Target, the enamine deaminase RidA from the Terrabacteria group: MTTTVHTPDAVLPVGPFPQAVHAGEFLFISGTVPYDSVTEQVVPGGVEEQTAHVMGSIRAILEAAGATMDNLVKVTIHMKDVDDWHRMNAVYQTFFGEYKPARMTMQAPPPLGFLVDIDAIAHLPAE

Starting nanobody binder, numbered sequentially like the target: QVQLVESGGGLVQPGGSLRLSCVASGFTFSSDSKYTIGWFRQAPGKEREGLSRITIGRYGFTSYSDSVKGRFTISRDNAKNTVYLQMNSLKPEDTAVYYCARLEFDTVTGELYFYWGQGTQVTVSS

Here is the predicted structure of the unmutated complex.
């Protein structure tokens, strides 16, 4: 049995997909981008501002599902320019304590000129 | 039935201020709400422009377009089922019909679904 997750506190989906799907003990969080669908603008600033916006959206999606960043088990990061690696990590790490999920990071241009696009998988505790 | 009614428009001189209200009915603002309310405007002969939005749920996050950032402020009063747009430092180019809308994503089509208000005219004398 699967259900979808939606919160107005995260980036609204930019295509025909929900913000996340809850299936069994796992939450699959869609590619999350630094965009505002009302103003039709990419979040201004550099990779720091865009990473913070994306991670803030992921946190809001987790909260809507009754979870926290500590429930993340996998993160996949697509970066437009891998030279931004250290700048992205500096912001990314502020969203975690000592525990951090498994991660893949690769250079691949996200759509619409975004500097980062991040998806994730969370493990949700059983009721 | 979902309805949004704008008010507070009128004639104002350049540099002046107006406060628009968007009163919602047919649904309720609460910390459990899953709605975004946006303000939009349309000047004669131009396409509709998104200006600002606020989330109605727990956190009330806001954003602004570059054209209005620093001059306009969106806010909400959940007890009154109302969203406001405070417009300061008005310019002749702000002359338009102003609309509020409730936005939801339709996950099947991938497009924003809008419940539009009827609009309120704002005229900044040139």
């Amino acid at each position: 049995m699967t259900t979808t997750v939606h919160t107005p506190d995260a980036v609204l989906p930019v295509g025909p997909f929900p913000q996340a799907v809850h299936a069994g003990e796992f939450l699959f969080i869609s590619g999350t981008v630094p965009y505002d669908s009302v103003t039709e603008q990419v979040v201004p600033g550099g990779v720091e501002e865009q990473t913070a916006h994306v991670m803030g959206s992921i946190r809001a999606i987790l909260e809507a599902a009754g979870a926290t960043m500590d429930n993340l088990v996998k993160v996949t990061i697509h970066m437009k320019d891998v030279d931004d690696w250290h700048r992205m990590n500096a912001v990314y790490q502020t969203f975690f304590g000592e525990y951090k999920p498994a991660r893949m990071t690769m250079q691949a241009p996200p759509p619409l000129g975004f500097l980062v696009d991040i998806d994730a998988i969370a493990h949700l505790p059983a009721e | 039935q979902v309805q949004l009614v704008e008010s507070g428009g009128g004639l104002v001189q350049p540099g002046g201020s107006l406060r628009l209200s968007c009163v919602a009915s047919g649904f309720t603002f609460s910390s459990d709400s899953k709605y975004t309310i946006g303000w939009f405007r349309q000047a004669p002969g131009k396409e509709r422009e998104g200006l600002s939005r606020i989330t109605i749920g727990r956190y009330g996050f806001t954003s602004y377009s570059d054209s209005v950032k620093g001059r306009f402020t969106i806010s909400r009063d959940n007890a009154k089922n109302t969203v406001y747009l405070q417009m300061n430092s008005l310019k002749p180019e702000d002359t338009a019909v102003y609309y509020c809308a409730r936005l939801e994503f339709d996950t099947v089509t991938g497009e924003l679904y809008f419940y539009w208000g009827q609009g309120t005219q704002v005229t900044v004398s040139s």

All structures and binding outcomes here come from computation rather than measurement.

## Variant 1

Would you expect the binder mutations G60S and F105M to destabilise the complex? Yes, it is likely destabilised. Neither this variant nor the starting design docks convincingly, so contacts cannot explain the effect of these CDR2 and CDR3 changes. The starting design remains the reference, the best so far, on which each variant is built.

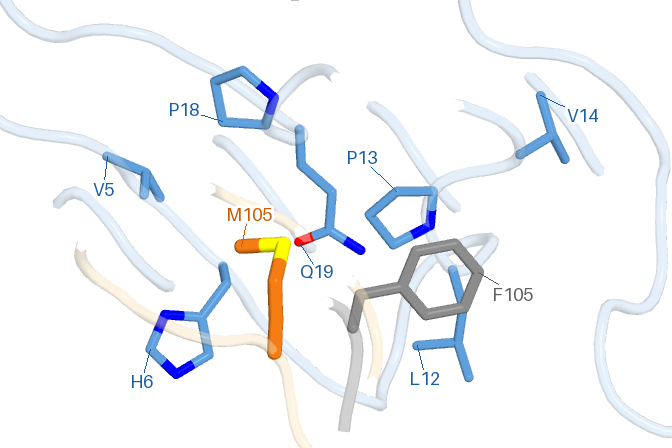
F105M near target His6, Pro13 and Pro18, with the old side chain gray, the new one orange and target residues blue. In every panel, a dashed line is a polar contact in that particular model; a bond that most other predictions lack is treated as absent in the text.

## Variant 2

Any binding penalty from G110L? None; it brings a large predicted bonus. The binder now takes a defined position, with Leu110 in CDR3 against target Pro16, Phe17 and Pro18. Leucine probably anchors the loop on this nonpolar patch, which glycine has no side chain to cover. This becomes the reference.

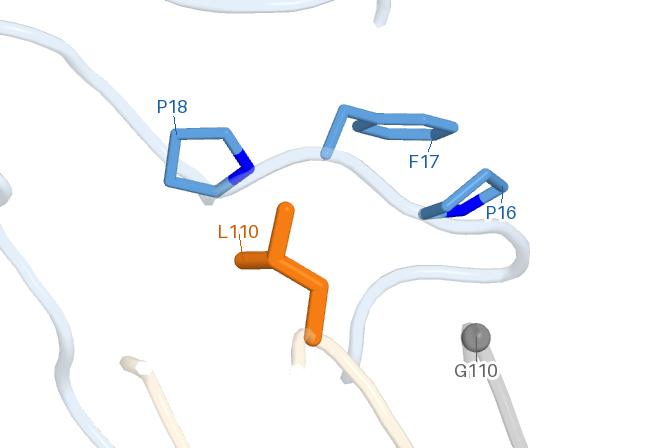
G110L beside target Pro16, Phe17 and Pro18, with the old binder laid onto the new pose.

## Variant 3

Assume Y35H and L112G are introduced. Is binding predicted to drop? Yes, sharply. In the reference, Tyr35 in CDR1 grazes target Pro8, and Leu112 in CDR3 rests on target Leu12. The variant has no reliable placement. Losing the leucine pairing is a plausible cause, though either mutation could contribute.

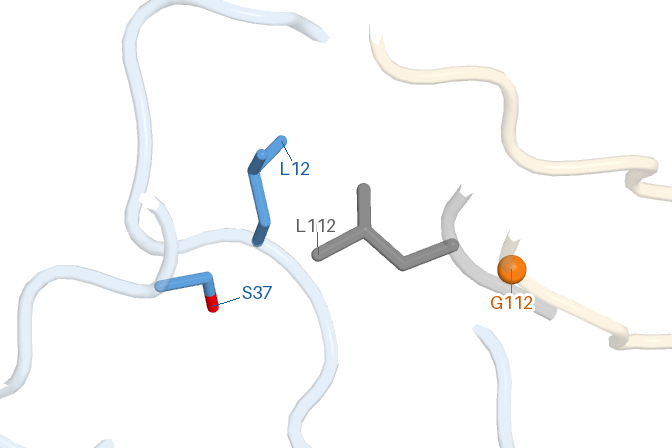
L112G near target Leu12 and Ser37.

## Variant 4

Do Y59F and L103D sacrifice binding strength? Yes, predicted strength falls. In CDR2, Phe59 still meets target Asp9 but lacks the hydroxyl for tyrosine's hydrogen bond to target Glu63. In CDR3, Asp103 trades leucine's packing against target Leu12 and Val38 for a hydrogen bond to His6. Nearby CDR3 contacts also shift, and the gains apparently do not cover the losses.

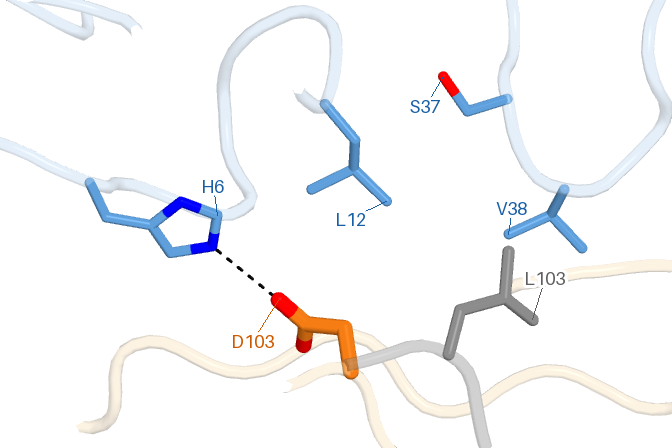
L103D among target His6, Leu12 and Val38.

## Variant 5

How should G57R rank against the reference? Far below it in predicted binding. Gly57 in CDR2 only brushes target Asp9, and with arginine no dependable binding mode emerges. Although the opposite charges could attract, the loop may need glycine's small size or backbone freedom.

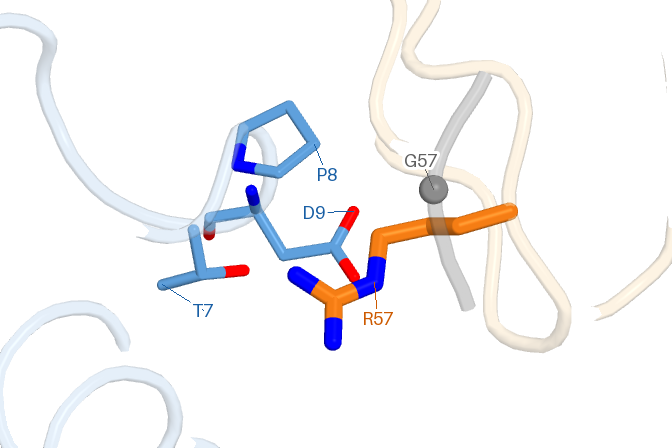
G57R near target Pro8 and Asp9, overlaid on the reference pose.

## Variant 6

Would you expect G60A with F105V to destabilise the complex? Yes, it is likely much less stable. Binder Gly60 lies at the edge of target Asp9, while binder Phe105 presses against target His6 and Pro13. The variant cannot be placed with confidence. Valine may be too short to replace the ring, or alanine may strain CDR2.

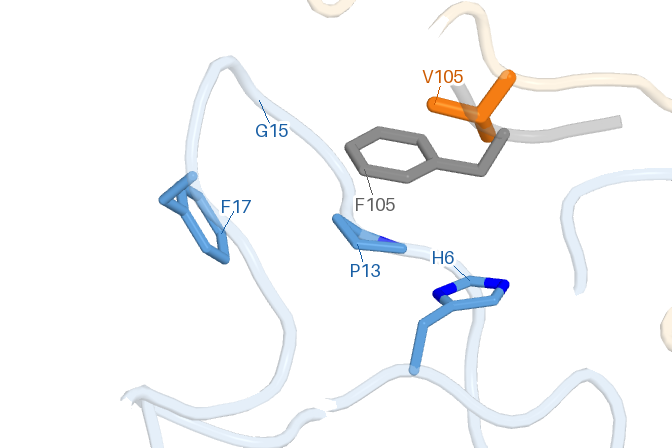
F105V near target His6, Pro13 and Phe17, overlaid on the reference pose.

## Variant 7

Any binding penalty from K34A with Y59P? Yes, a heavy predicted penalty. Lys34 in CDR1 hardly reaches target Pro8, whereas binder Tyr59 engages target Asp9 and Glu63. Docking becomes uncertain, perhaps because proline removes the ring and hydroxyl and constrains the backbone, although its effect is not isolated.

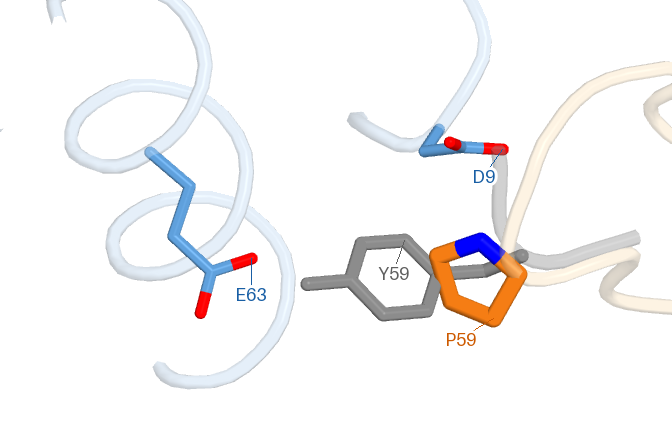
Y59P near target Asp9 and Glu63, overlaid on the reference pose.

## Variant 8

Assume L110I is introduced. Is binding predicted to drop? Yes, it is. Like leucine, Ile110 covers target Pro16, Phe17 and Pro18. However, binder Thr107 moves from target His6 to Thr4, and binder Phe105 picks up target Pro18. Branching closer to the backbone may nudge CDR3 into a poorer fit.

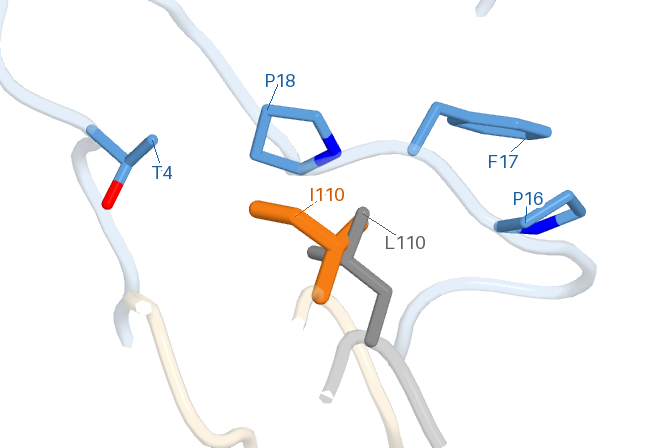
L110I with target Thr4, Pro16, Phe17 and Pro18.

## Variant 9

Do T36D and F105Y sacrifice binding strength? Yes, a great deal, by prediction. In the reference, Thr36 in CDR1 skims target Pro8 and Val38, and binder Phe105 sits against target His6 and Pro13. The variant lacks a credible pose. Both mutations add polarity near largely nonpolar surfaces, where burying it may be costly.

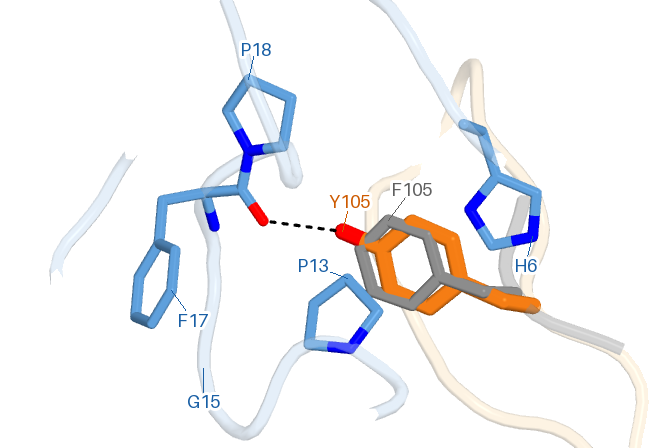
F105Y near target His6, Pro13 and Phe17.

## Variant 10

How should T55S with F61I rank against the reference? Above it in predicted binding. In CDR2, Ser55 keeps threonine's packing against target Pro8 and its hydrogen bond to Asp9, while Ile61 meets target Asp9 as phenylalanine does. Smaller side chains evidently suffice, but these contacts do not explain the gain. Both mutations carry forward into the new reference.

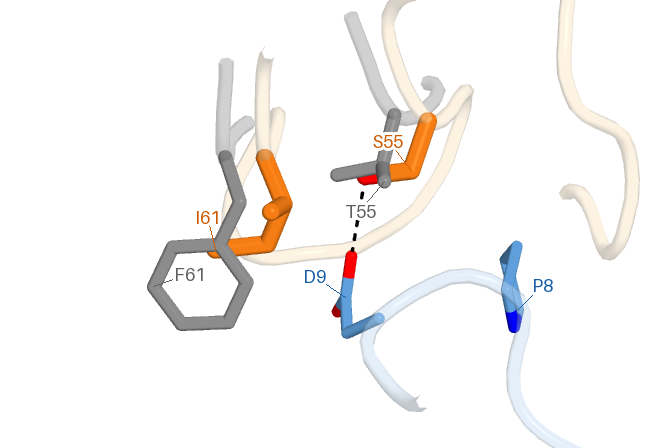
T55S and F61I beside target Pro8 and Asp9.

## Variant 11

Would you expect F105I to destabilise the complex? Yes, it is likely destabilised severely. Binder Phe105 nestles against target His6, Pro13 and Phe17 in the current reference, and isoleucine leaves no trustworthy pose. This lone mutation suggests that hydrophobicity is not enough and that the flat ring's shape and reach matter.

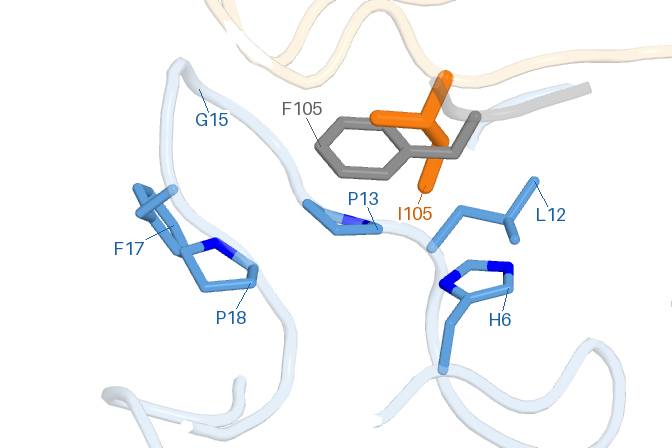
F105I near target His6, Pro13 and Phe17, overlaid on the reference pose.

## Variant 12

Any binding penalty from K34W with R53Y? Yes, a large one is predicted. Binder Lys34 only grazes target His6 and Pro8, but Arg53 in CDR2 forms a salt bridge with target Asp36 and leans on Val38. The variant finds no clear placement, possibly because tyrosine cannot supply the charge, though tryptophan's bulk may also interfere.

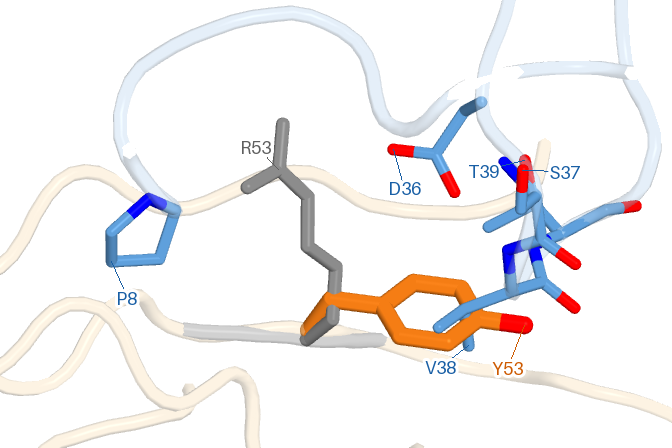
R53Y near target Asp36 and Val38, overlaid on the reference pose.

## Variant 13

Assume F105Q and T107S are introduced. Is binding predicted to drop? Yes, steeply. Gln105 replaces the ring's packing with a hydrogen bond to the backbone of target Pro13, and Ser107 loses threonine's hold on target Thr4 and His6. Binder Leu103 and Leu110 also lose target Val38 and Pro18, respectively, suggesting that CDR3 loosens more widely.

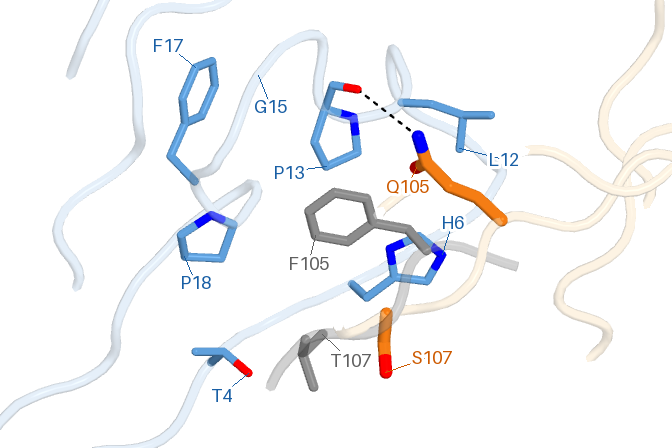
F105Q and T107S with target Thr4, His6, Pro13 and Phe17.

## Variant 14

Do K34D and Y35F sacrifice binding strength? No, predicted strength improves. Both CDR1 positions stay peripheral, with 34 brushing target His6 and Pro8, and 35 brushing Pro8. Binder Leu112 regains its packing against target Leu12, so the benefit may be indirect. The pair is kept, and this becomes the reference.

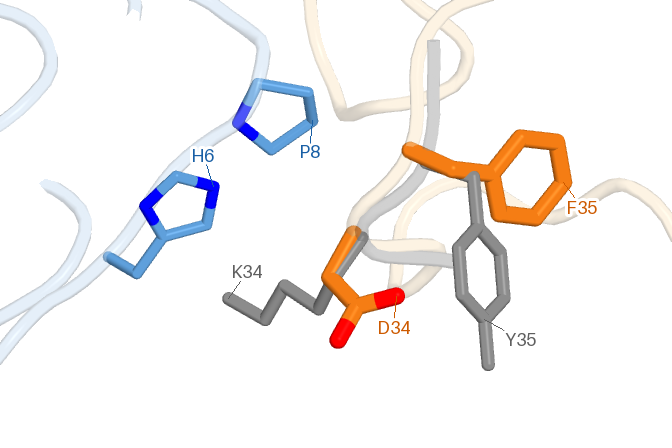
K34D and Y35F near target His6 and Pro8.

## Variant 15

How should R53L with S55R rank against the reference? Far below it in modelled binding, with no convincing pose. Leucine cannot keep binder Arg53's salt bridge to target Asp36. Arginine at 55 may also crowd the spot where serine fits against target Pro8 and hydrogen-bonds to Asp9.

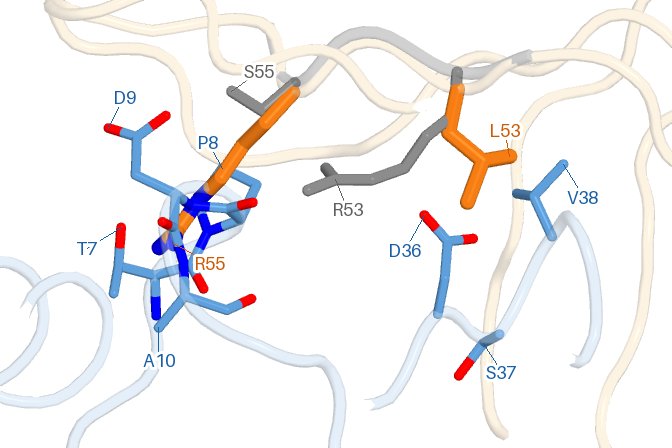
R53L and S55R near target Pro8, Asp9 and Asp36, overlaid on the reference pose.

## Variant 16

Would you expect R53H with R58N to destabilise the complex? Yes, likely by a wide margin. His53 still touches target Val38, but offers Asp36 a hydrogen bond in place of a salt bridge. Also in CDR2, Arg58's backbone hydrogen bond to target Asp9 fades to a glancing contact with Asn58. Removing positive charge near these acidic residues may contribute.

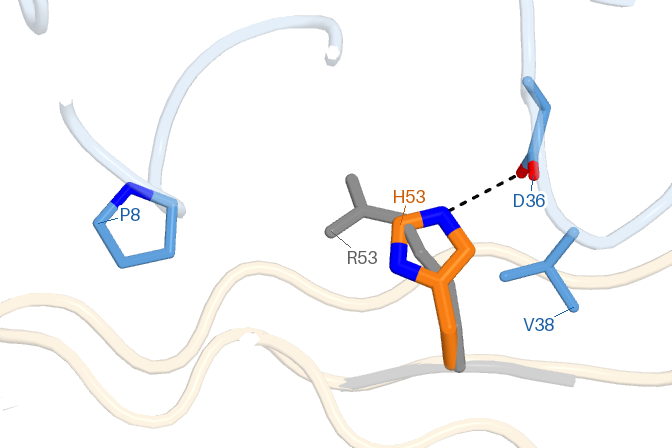
R53H beside target Asp36 and Val38.

## Variant 17

Any binding penalty from F35I with R53V? Yes, a severe computed penalty. Binder Phe35 scarcely meets target Pro8, while binder Arg53 holds target Asp36 and Val38. The variant no longer docks reliably. Valine lacks arginine's reach and charge, a plausible cause, though F35I may share the blame.

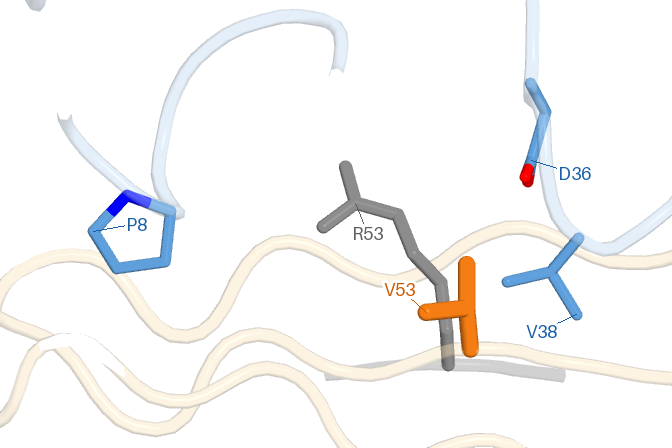
R53V near target Pro8, Asp36 and Val38.

## Variant 18

Assume I61D and L110D are introduced. Is binding predicted to drop? Yes, greatly, and the pose becomes uncertain. Asp61 may repel target Asp9, which isoleucine rests against. Asp110 puts a charge where leucine covers target Pro16, Phe17 and Pro18, probably a poor match for those nonpolar rings.

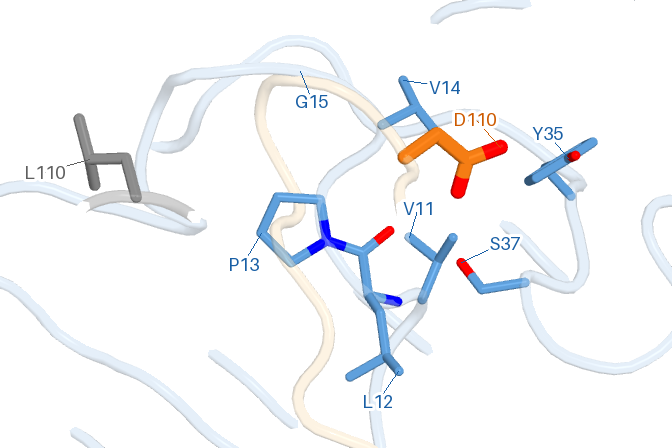
L110D near target Leu12, Pro13 and Val14, overlaid on the reference pose.

## What this target wants

The best design is variant 14, which carries K34D, Y35F, T55S, F61I and G110L: QVQLVESGGGLVQPGGSLRLSCVASGFTFSSDSDFTIGWFRQAPGKEREGLSRISIGRYGITSYSDSVKGRFTISRDNAKNTVYLQMNSLKPEDTAVYYCARLEFDTVTLELYFYWGQGTQVTVSS

It ranks far above the start in predicted binding, and its interface is modelled with moderate confidence.

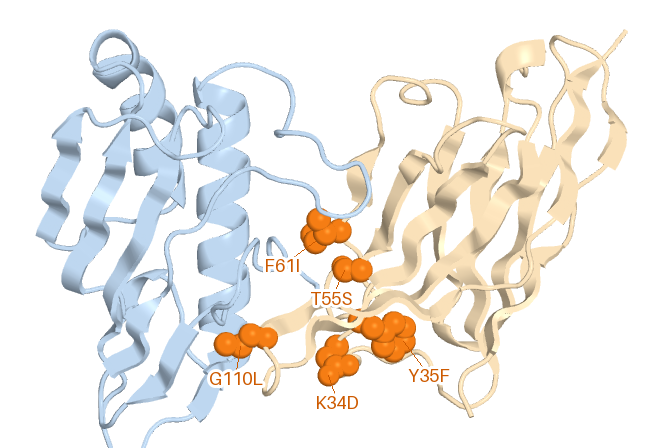
The final complex, with the target pale blue, the binder pale orange and side chains that differ from the start as orange spheres.

The predictions favour a largely hydrophobic CDR3. Single mutations give the clearest evidence: leucine at 110 for target Pro16, Phe17 and Pro18, and phenylalanine at 105 for target His6 and Pro13. Binder Leu103 and Leu112 add packing around target Leu12, and binder Thr107 meets target His6.

In CDR2, they favour Arg53 paired with target Asp36, although every replacement comes with a second mutation. Target Asp9 takes hydrogen bonds from the binder's small Ser55 and the backbone of Arg58 and Tyr59, with Ile61 alongside, while Tyr59 also reaches target Glu63. In CDR1, Asp34 and Phe35 are favoured as a pair despite little direct contact.

The predictions argue against swapping Phe105 or Leu110 even for isoleucine, and against arginine in place of Gly57. Paired mutations also suggest avoiding aspartate at the binder's hydrophobic contacts, proline at 59 and loss of the positive charge at 53.